The target is a Roadblock/LAMTOR2 domain-containing protein from unclassified Deltaproteobacteria.

Target sequence: MDQETLRQVHNILHSIVRQGMGRVGFMLNQNGRLIAHVGSSPSFHPQARFSEMTEGEEGENVYMSGIEDRYIVGVVFGELVTMETVRDAVEAARPQLTQVLSPYLPR

Starting antibody Fv, with heavy (HC) and light (LC) chains each numbered sequentially: VH: EVQLVESGGGLVQPGRSLRLSCAASGFKIWQYAMHWVRQAPGKGLEWVSGIEVIENGTGYADSVKGRFTISRDNAKNSLYLQMNSLRAEDTALYYCAKLGYSESSNRSALDVWGQGTMVTVSS VL: DIQMTQSPSSVSASVGDRVTITCRATQGNPKFFAWYQQKPGKAPKLLIYAASSLQSGVPSRFSGSGSGTDFTLTISSLQPEDFATYYCQQRRRGPPTFGGGTKVEIK

Predicted structure:
């Protein structure tokens, strides 16, 4: 993925985190590999235990949603934030994210 | 409709190998954590192995570690359990199950299960 | 690993009775706690997730409660179709573990 596309993805992740009141925004490819992220939290580190990587540590939640059959966008957020708030922020950003990623999506 | 179908069970002698398959439909298997759970005849449920969305996140029960390998093939939308060095105590009905972390199910439990495939290890 | 003590191991009850099943975990987190129903010859079915959230399509006579180390599944008015074995499960920070099961028999 070229540098300009990654910059736009980072900017969109920042927007998702702000609007969703999240702590971390991230993107995975089809192999589950991290390709971009913004922010930090206890749940988002390379030494997370098996179950924590998809469910978050105590005091945090993780939301993930597929982008076409190609990427996953995810958000780590605190206990006081609703899943609906995070989902709504992701859905609001989905068109921009899909547009930016279009050269890398299936035809 | 979300569905999981296991196959590959059978009768085998101790020390032999089997590969179980779990075909998923109605969802993309690489987007969800997936688990194998087994149940010996007349016994309770036992977690065997799991694979996370993030590539390096595999886990195994101590009783199978080093002998069993979980994997998935995204192109075939299928989960696998390679079982080597089988023992009599591995005799069980093997279920594959999907971890529910979609928007509505909040990723807190195994929300979809297959019907299971029977593995019998005896001489 | 987290040990689960589920009780009772069996219960006989009449249609309309209130049935309570308990699980005690050595460590527990409601976020990672679930209840399953299994009828003879069938796969387990999710009833309750996150200790107290009812899975879609599950009758409202089922409810879950608890925090810390003690968790409860309640059937407010037992129906003939509730004849089954019930399992608790936790998935906090390590290998998931199940309770030993509770067989509910209808008189």
């Amino acid at each position: 993925m070229d540098q300009e596309t990654l910059r736009q993805v980072h900017n969109i992740l920042h927007s998702i985190v702000r609007q969703g009141m999240g702590r971390v925004g991230f993107m995975l490819n089809q192999n589950g590999r991290l390709i971009a992220h913004v922010g930090s939290s206890p749940s988002f580190h390379p030494q997370a235990r098996f179950s924590e990587m998809t469910e978050g540590e105590e005091g945090e939640n993780v939301y993930m949603s597929g982008i076409e059959d190609r990427y996953i966008v995810g958000v780590v957020f605190g206990e006081l934030v609703t899943m609906e708030t995070v989902r709504d922020a992701v859905e609001a950003a989905r068109p921009q994210l899909t547009q930016v990623l279009s050269p890398y999506l299936p035809r | 409709e979300v569905q999981l179908v296991e196959s590959g069970g059978g009768l085998v002698q101790p020390g032999r190998s089997l590969r179980l398959s779990c075909a998923a439909s109605g969802f993309k298997i690489w987007q969800y954590a997936m688990h194998w759970v087994r149940q010996a005849p007349g016994k309770g449920l036992e977690w065997v192995s799991g694979i996370e969305v993030i590539e390096n996140g595999t886990g195994y029960a101590d009783s199978v570690k080093g002998r069993f390998t979980i994997s998935r093939d995204n192109a075939k939308n299928s989960l696998y359990l390679q079982m080597n060095s089988l023992r009599a105590e591995d005799t069980a009905l093997y279920y594959c199950a999907k971890l529910g972390y979609s928007e509505s199910s909040n990723r807190s439990a195994l929300d979809v299960w297959g019907q299971g495939t029977m593995v019998t290890v005896s001489s | 690993d987290i040990q689960m003590t589920q009780s009772p191991s069996s219960v006989s009850a009449s249609v309309g009775d209130r049935v309570t099943i308990t699980c005690r975990a050595t460590q527990g987190n409601p976020k990672f706690f679930a209840w399953y129903q299994q009828k003879p010859g069938k796969a387990p079915k999710l009833l309750i997730y996150a200790a107290s959230s009812l899975q879609s399509g599950v009758p409202s006579r089922f409810s879950g409660s608890g925090s810390g180390t003690d968790f409860t599944l309640t059937i407010s008015s037992l129906q003939p179709e509730d004849f089954a074995t019930y399992y608790c499960q936790q998935r906090r920070r390590g290998p998931p573990t199940f309770g030993g099961g509770t067989k509910v028999e209808i008189k």

Every structure and binding effect here is a computer prediction, not a measurement.

The first mutant changes HC glutamate 52 to arginine and LC arginine 93 to asparagine. HC Glu52, in CDR-H2, touches target Phe50 and hydrogen-bonds to target Ser51 and Thr54. LC Arg93, in CDR-L3, pairs with target Glu57 but sits near target Arg49. The predicted effect is positive, and this becomes the working design. HC Arg52 forms a salt bridge with target Glu55, and LC Asn93 rests on target Thr54. Better charge matching at either site could explain the gain.

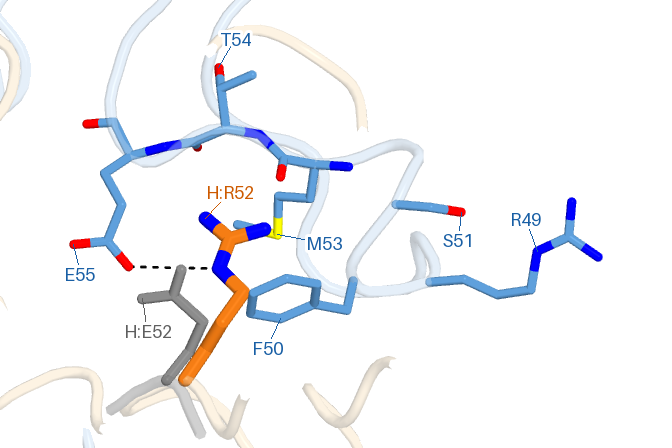
HC glutamate 52 to arginine, with the old side chain gray, the new one orange, and target residues including Phe50, Thr54 and Glu55 blue. These views use one predicted model apiece and draw its polar contacts as dashes; the discussion ignores those that don't recur across predictions.

HC serine 104 to asparagine alters a CDR-H3 residue that grazes target Val62 and Met83. Its predicted effect is positive, so it is kept. Asn104 only brushes target Tyr63 and Met64, but neighboring HC Glu103 now lies against that tyrosine, suggesting an indirect benefit through loop shape.

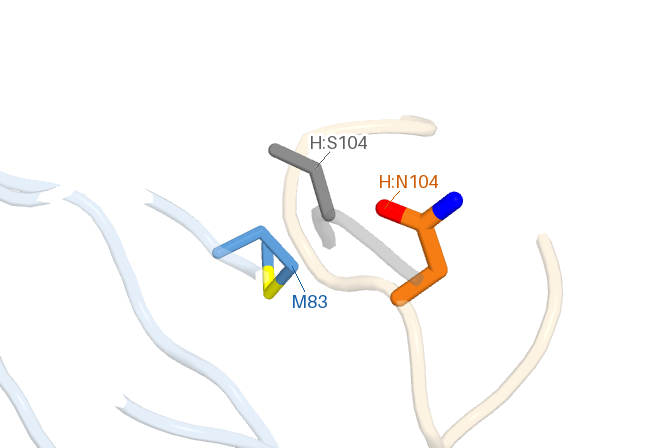
HC serine 104 to asparagine near target Met83, with the old binder overlaid on the new pose.

Next, HC tryptophan 30 to phenylalanine accompanies HC serine 105 to tyrosine. Trp30, in CDR-H1, covers target Asn29, Gln30 and Asp69 through Ile72, while Ser105 hydrogen-bonds to the backbone of target Val62. The predicted effect is negative, and the working design stands. HC Phe30 loses target Asn29, Arg70 and Tyr71, and HC Tyr105 trades the hydrogen bond for contact with target Met83. Either loss could matter.

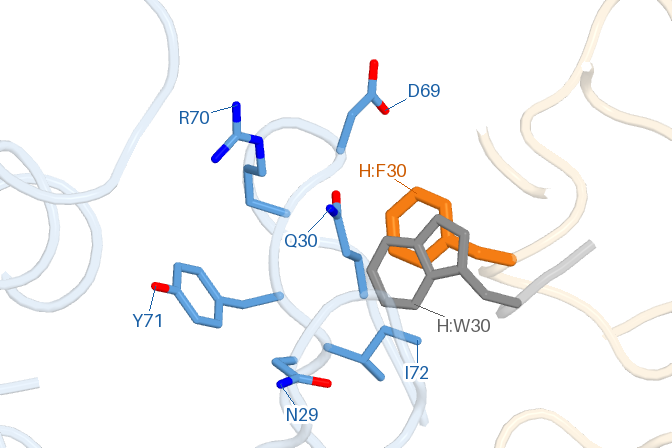
HC tryptophan 30 to phenylalanine beside target Asn29, Gln30 and Asp69 through Ile72.

Another mutant combines HC valine 53 to glutamine with HC serine 105 to leucine. The valine touches target Met64, and the serine bonds to target Val62. Together they have a negative predicted effect and are dropped. HC Gln53 adds target Ile72, and HC Leu105 meets target Val62 and Met64, but the antibody shifts on the target. The larger side chains may not fit the earlier arrangement.

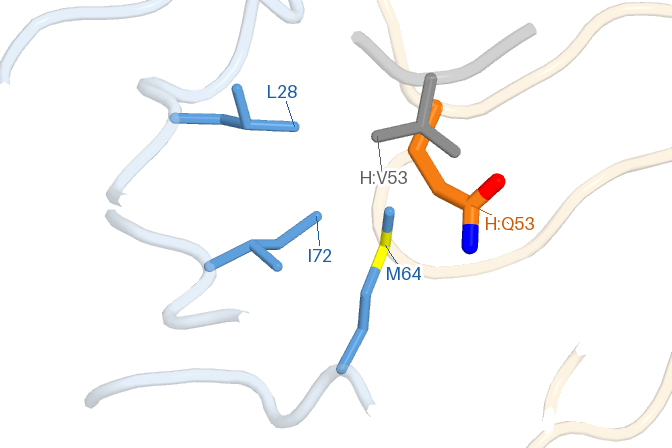
HC valine 53 to glutamine among target Leu28, Met64 and Ile72.

HC glutamate 103 to tryptophan comes with LC glycine 94 to serine. The glutamate lies against target Tyr63 and Ser65 and shares a backbone hydrogen bond with target Met64, while the glycine skims target Ser51. The effect is predicted to be negative, and neither is kept. HC Trp103 reaches target helix residues Met83 and Arg87 but gives up Ser65 and the backbone bond, possibly a poor trade. LC Ser94 finds no lasting partner.

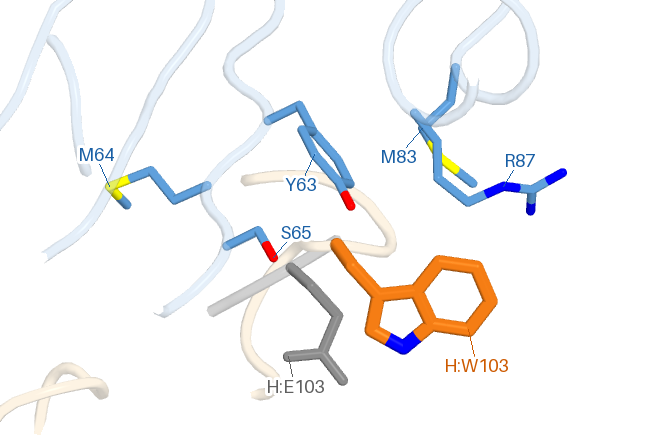
HC glutamate 103 to tryptophan with target Tyr63, Ser65, Met83 and Arg87.

HC tryptophan 30 to phenylalanine returns, now with HC asparagine 104 to glycine. The tryptophan spans the patch around target Tyr71, and the asparagine lightly touches target Tyr63 and Met64. A negative predicted effect leaves the working design unchanged. HC Phe30 again covers less, and HC Glu103 loses target Tyr63. Glycine may loosen CDR-H3, though the two mutations cannot be separated here.

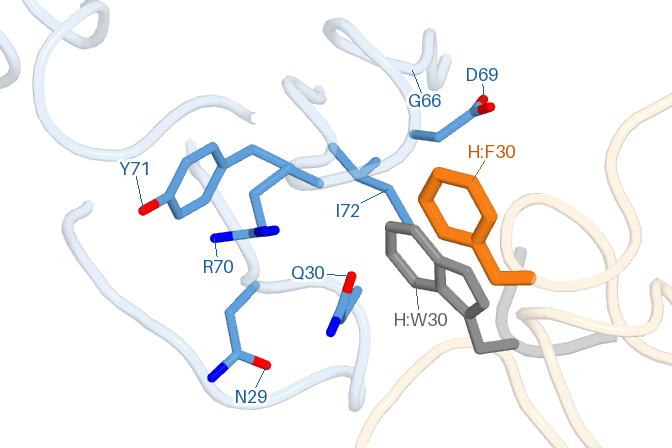
HC tryptophan 30 to phenylalanine with target Gln30, Gly66, Asp69 and Tyr71.

The next pair is HC isoleucine 51 to alanine and LC phenylalanine 32 to leucine. The isoleucine grazes target Phe50, and the phenylalanine, in CDR-L1, has no stable target contact. The predicted effect is negative, so both are discarded. LC Leu32 gains target Glu55, and HC Val53 and Tyr101 also gain contacts, none of which explains the result.

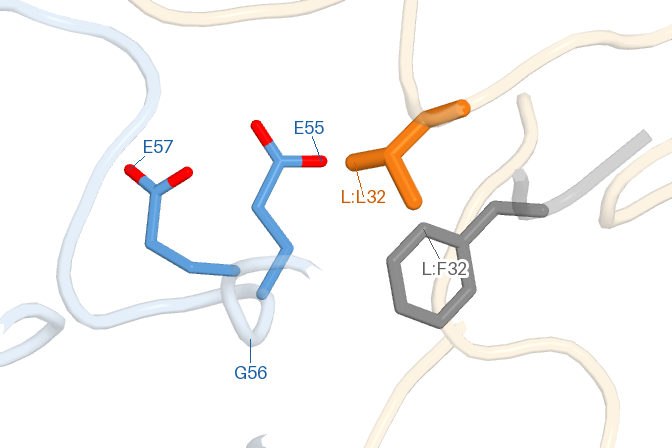
LC phenylalanine 32 to leucine near target Glu55, Gly56 and Glu57.

HC arginine 52 to threonine is tried with HC asparagine 104 to tyrosine. In the working design, Arg52 now hydrogen-bonds to the backbone of target His45, Pro46 and Ala48 and touches target Phe50 and Met53, while HC Asn104 makes only glancing contact. This mutant has a negative predicted effect and is set aside. HC Thr52 retains only target Phe50, and HC Tyr104 scarcely reaches target Val62. Threonine is probably too short to replace arginine's bonds to the loop.

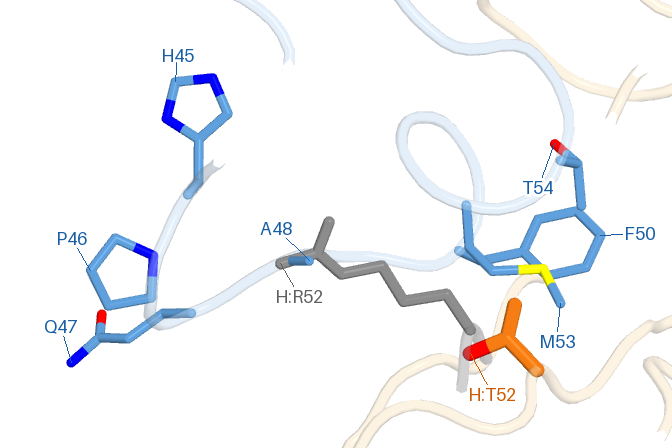
HC arginine 52 to threonine with target His45, Pro46, Ala48 and Phe50.

HC serine 105 to threonine and LC glycine 94 to arginine alter residues that bond to target Val62 and skim target Ser51, respectively. Their joint predicted effect is negative, and neither carries forward. HC Thr105 keeps the bond, and LC Arg94 adds a salt bridge to target Glu52. The contacts show no obvious cause, although losing glycine's flexibility could strain CDR-L3.

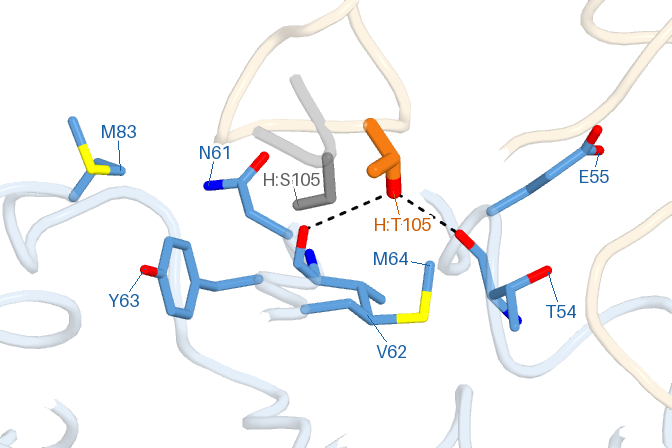
HC serine 105 to threonine beside target Asn61, Val62 and Met64.

The following mutant changes HC glutamate 55 to glycine and LC arginine 92 to tyrosine. The glutamate forms a salt bridge with target Arg33, touches target Pro46 and bonds to the backbone of target Gly32 and Leu34. The arginine shares a backbone hydrogen bond with target Glu55. The predicted effect is negative, and the pair is dropped. HC Gly55 keeps only the bond to target Gly32, and LC Tyr92 loses its backbone bond. Either set of lost polar contacts may be responsible.

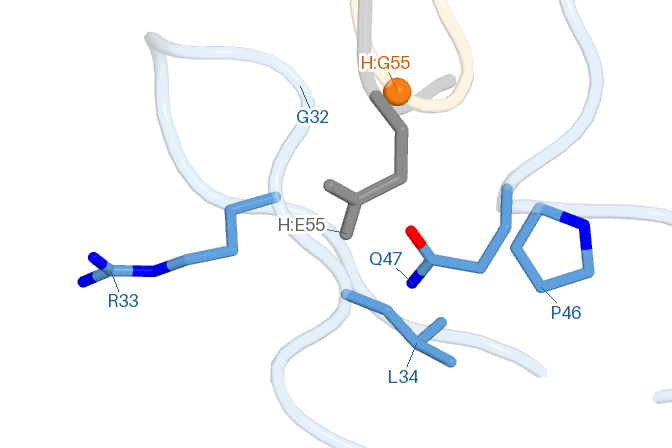
HC glutamate 55 to glycine with target Gly32, Arg33, Leu34 and Pro46.

HC glutamate 103 to alanine and LC glycine 94 to alanine revisit the contacts with target Tyr63 through Ser65 and with target Ser51. With a negative predicted effect, they are not retained. HC Ala103 merely brushes target Phe77 and Met83, and LC Ala94 has no steady partner. Losing hold of the target strand is a plausible cost.

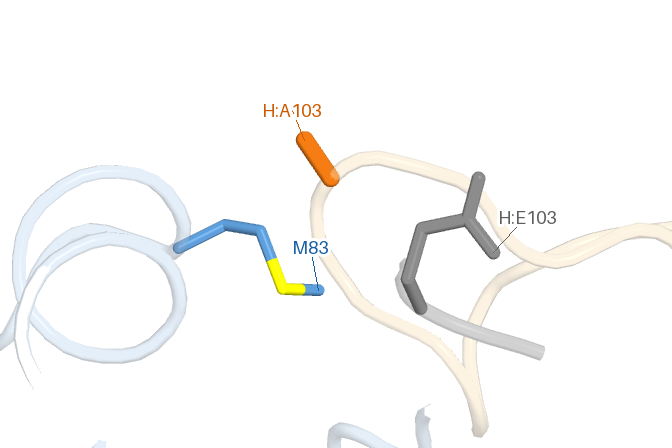
HC glutamate 103 to alanine near target Met83, with the old binder overlaid on the new pose.

HC tryptophan 30 to phenylalanine is now made alone, at the patch formed by target Asn29, Gln30 and Asp69 through Ile72. The predicted effect is negative, so tryptophan stays. Phenylalanine again misses target Asn29, Arg70 and Tyr71. With the mutation isolated, the likely lesson is that this patch suits the breadth of tryptophan's double ring.

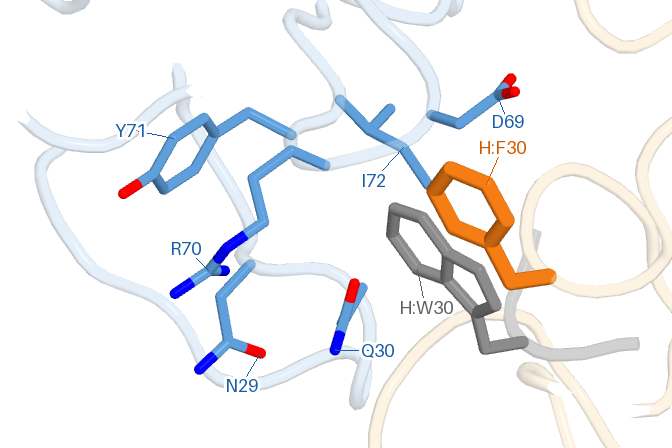
HC tryptophan 30 to phenylalanine with target Asn29, Arg70, Tyr71 and Ile72.

HC glutamate 55 to aspartate is paired with HC serine 102 to isoleucine. The glutamate engages target Arg33, Leu34 and Pro46, while the serine grazes target Met64 and Ser65. For this pair the predicted effect is negative, and the working design stands. HC Ile102 settles against both strand residues, but HC Asp55 keeps only the backbone bond to target Gly32. Aspartate preserves the charge yet apparently lacks the reach.

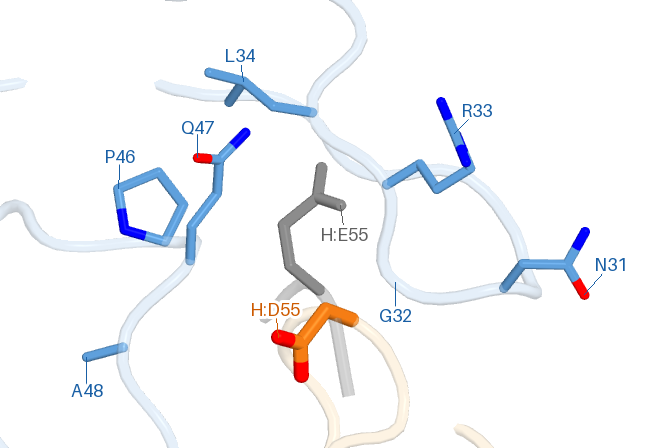
HC glutamate 55 to aspartate with target Gly32, Arg33, Leu34 and Pro46.

Next come HC glycine 57 to isoleucine and HC serine 108 to tyrosine. The glycine, in CDR-H2, skims target Ala48 and Phe50, and the serine, in CDR-H3, has no stable target contact. The predicted effect is positive, and both join the working design. HC Ile57 lies against target Arg49 and Phe50, while HC Tyr108 brushes target Glu55, Gly56 and Val62. HC Tyr101 also gains target Met64. Added hydrophobic packing is a reasonable explanation, but neither mutation is tested alone.

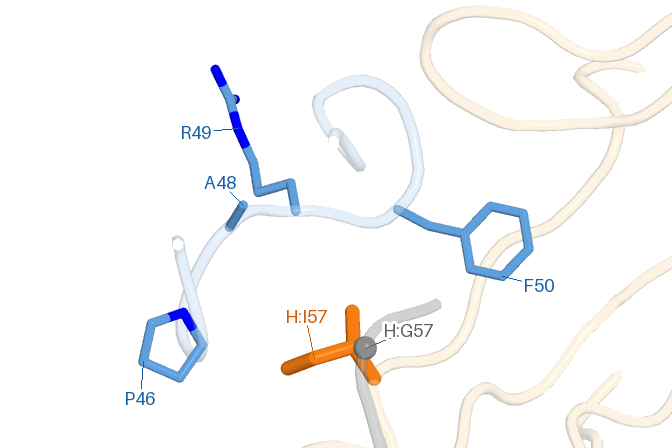
HC glycine 57 to isoleucine beside target Ala48, Arg49 and Phe50.

HC serine 105 to tyrosine is then made by itself, at a position that now only grazes target Met83. The predicted effect is strongly negative, and serine stays. HC Tyr105 contacts target Val62, but HC Tyr101 loses target Met64 and LC Lys31 loses its hydrogen bonds to target Glu60 and Asn61. The bulky ring probably displaces the surrounding loops.

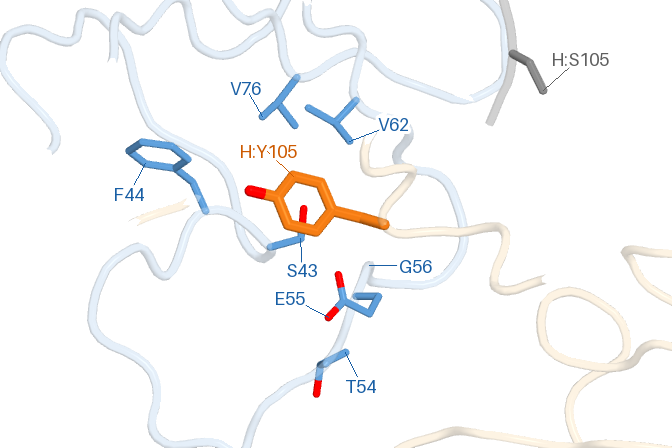
HC serine 105 to tyrosine near target Thr54, Glu55 and Val62, with the old binder overlaid on the new pose.

HC arginine 52 to methionine replaces the residue bonded to the backbone of target Pro46 and Ala48. Its predicted effect is strongly negative, so arginine is retained. HC Met52 touches target Glu55 instead, and HC Ile54 and HC Glu55 both lose target Pro46. Methionine is long but its side chain cannot donate hydrogen bonds, suggesting that arginine's bonds hold CDR-H2 against this loop.

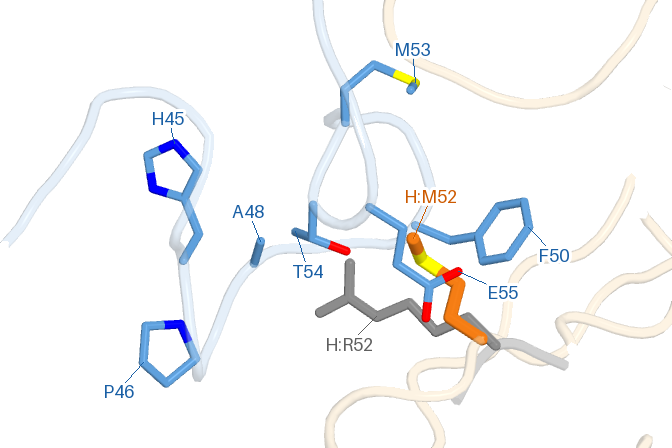
HC arginine 52 to methionine with target Pro46, Ala48 and Glu55.

The best design overall carries HC Arg52, Ile57, Asn104 and Tyr108 with LC Asn93. Their combined predicted effect relative to the start is strongly positive, though the modelled interface is only moderately certain.

Final sequence: VH: EVQLVESGGGLVQPGRSLRLSCAASGFKIWQYAMHWVRQAPGKGLEWVSGIRVIENITGYADSVKGRFTISRDNAKNSLYLQMNSLRAEDTALYYCAKLGYSENSNRYALDVWGQGTMVTVSS VL: DIQMTQSPSSVSASVGDRVTITCRATQGNPKFFAWYQQKPGKAPKLLIYAASSLQSGVPSRFSGSGSGTDFTLTISSLQPEDFATYYCQQRRNGPPTFGGGTKVEIK

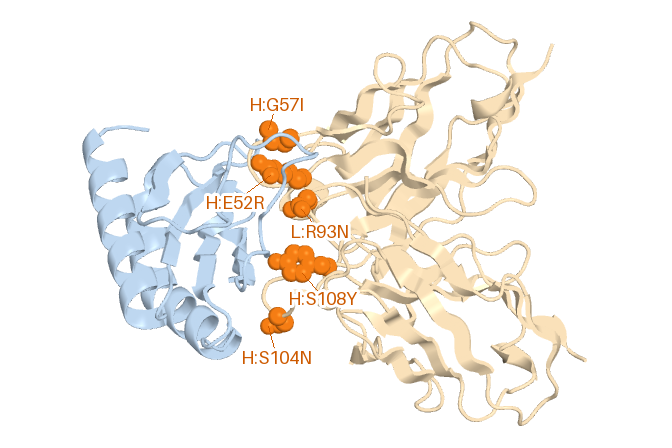
The final complex, with the target pale blue, the binder pale orange and the mutated side chains as orange spheres.

The predictions most clearly favor a broad aromatic ring at HC 30 against target Asp69 through Ile72, a long hydrogen-bond donor at HC 52 for the backbone of target Pro46 and Ala48, and a small serine at HC 105. They also favor asparagine at HC 104, perhaps for loop shape.

Evidence from paired mutations is less direct. It favors glutamate at HC 55 to reach target Arg33 and Leu34, a hydrophobic side chain at HC 57 beside target Phe50, and glutamate at HC 103 along target Tyr63 through Ser65. It also supports keeping HC Tyr108, LC Gly94 and a neutral residue at LC 93. The changes to avoid are shrinking HC 30 or 55, removing the donor at HC 52 and adding bulk at HC 105. New contacts alone are a poor guide, since several mutants gain them and still have a negative predicted effect.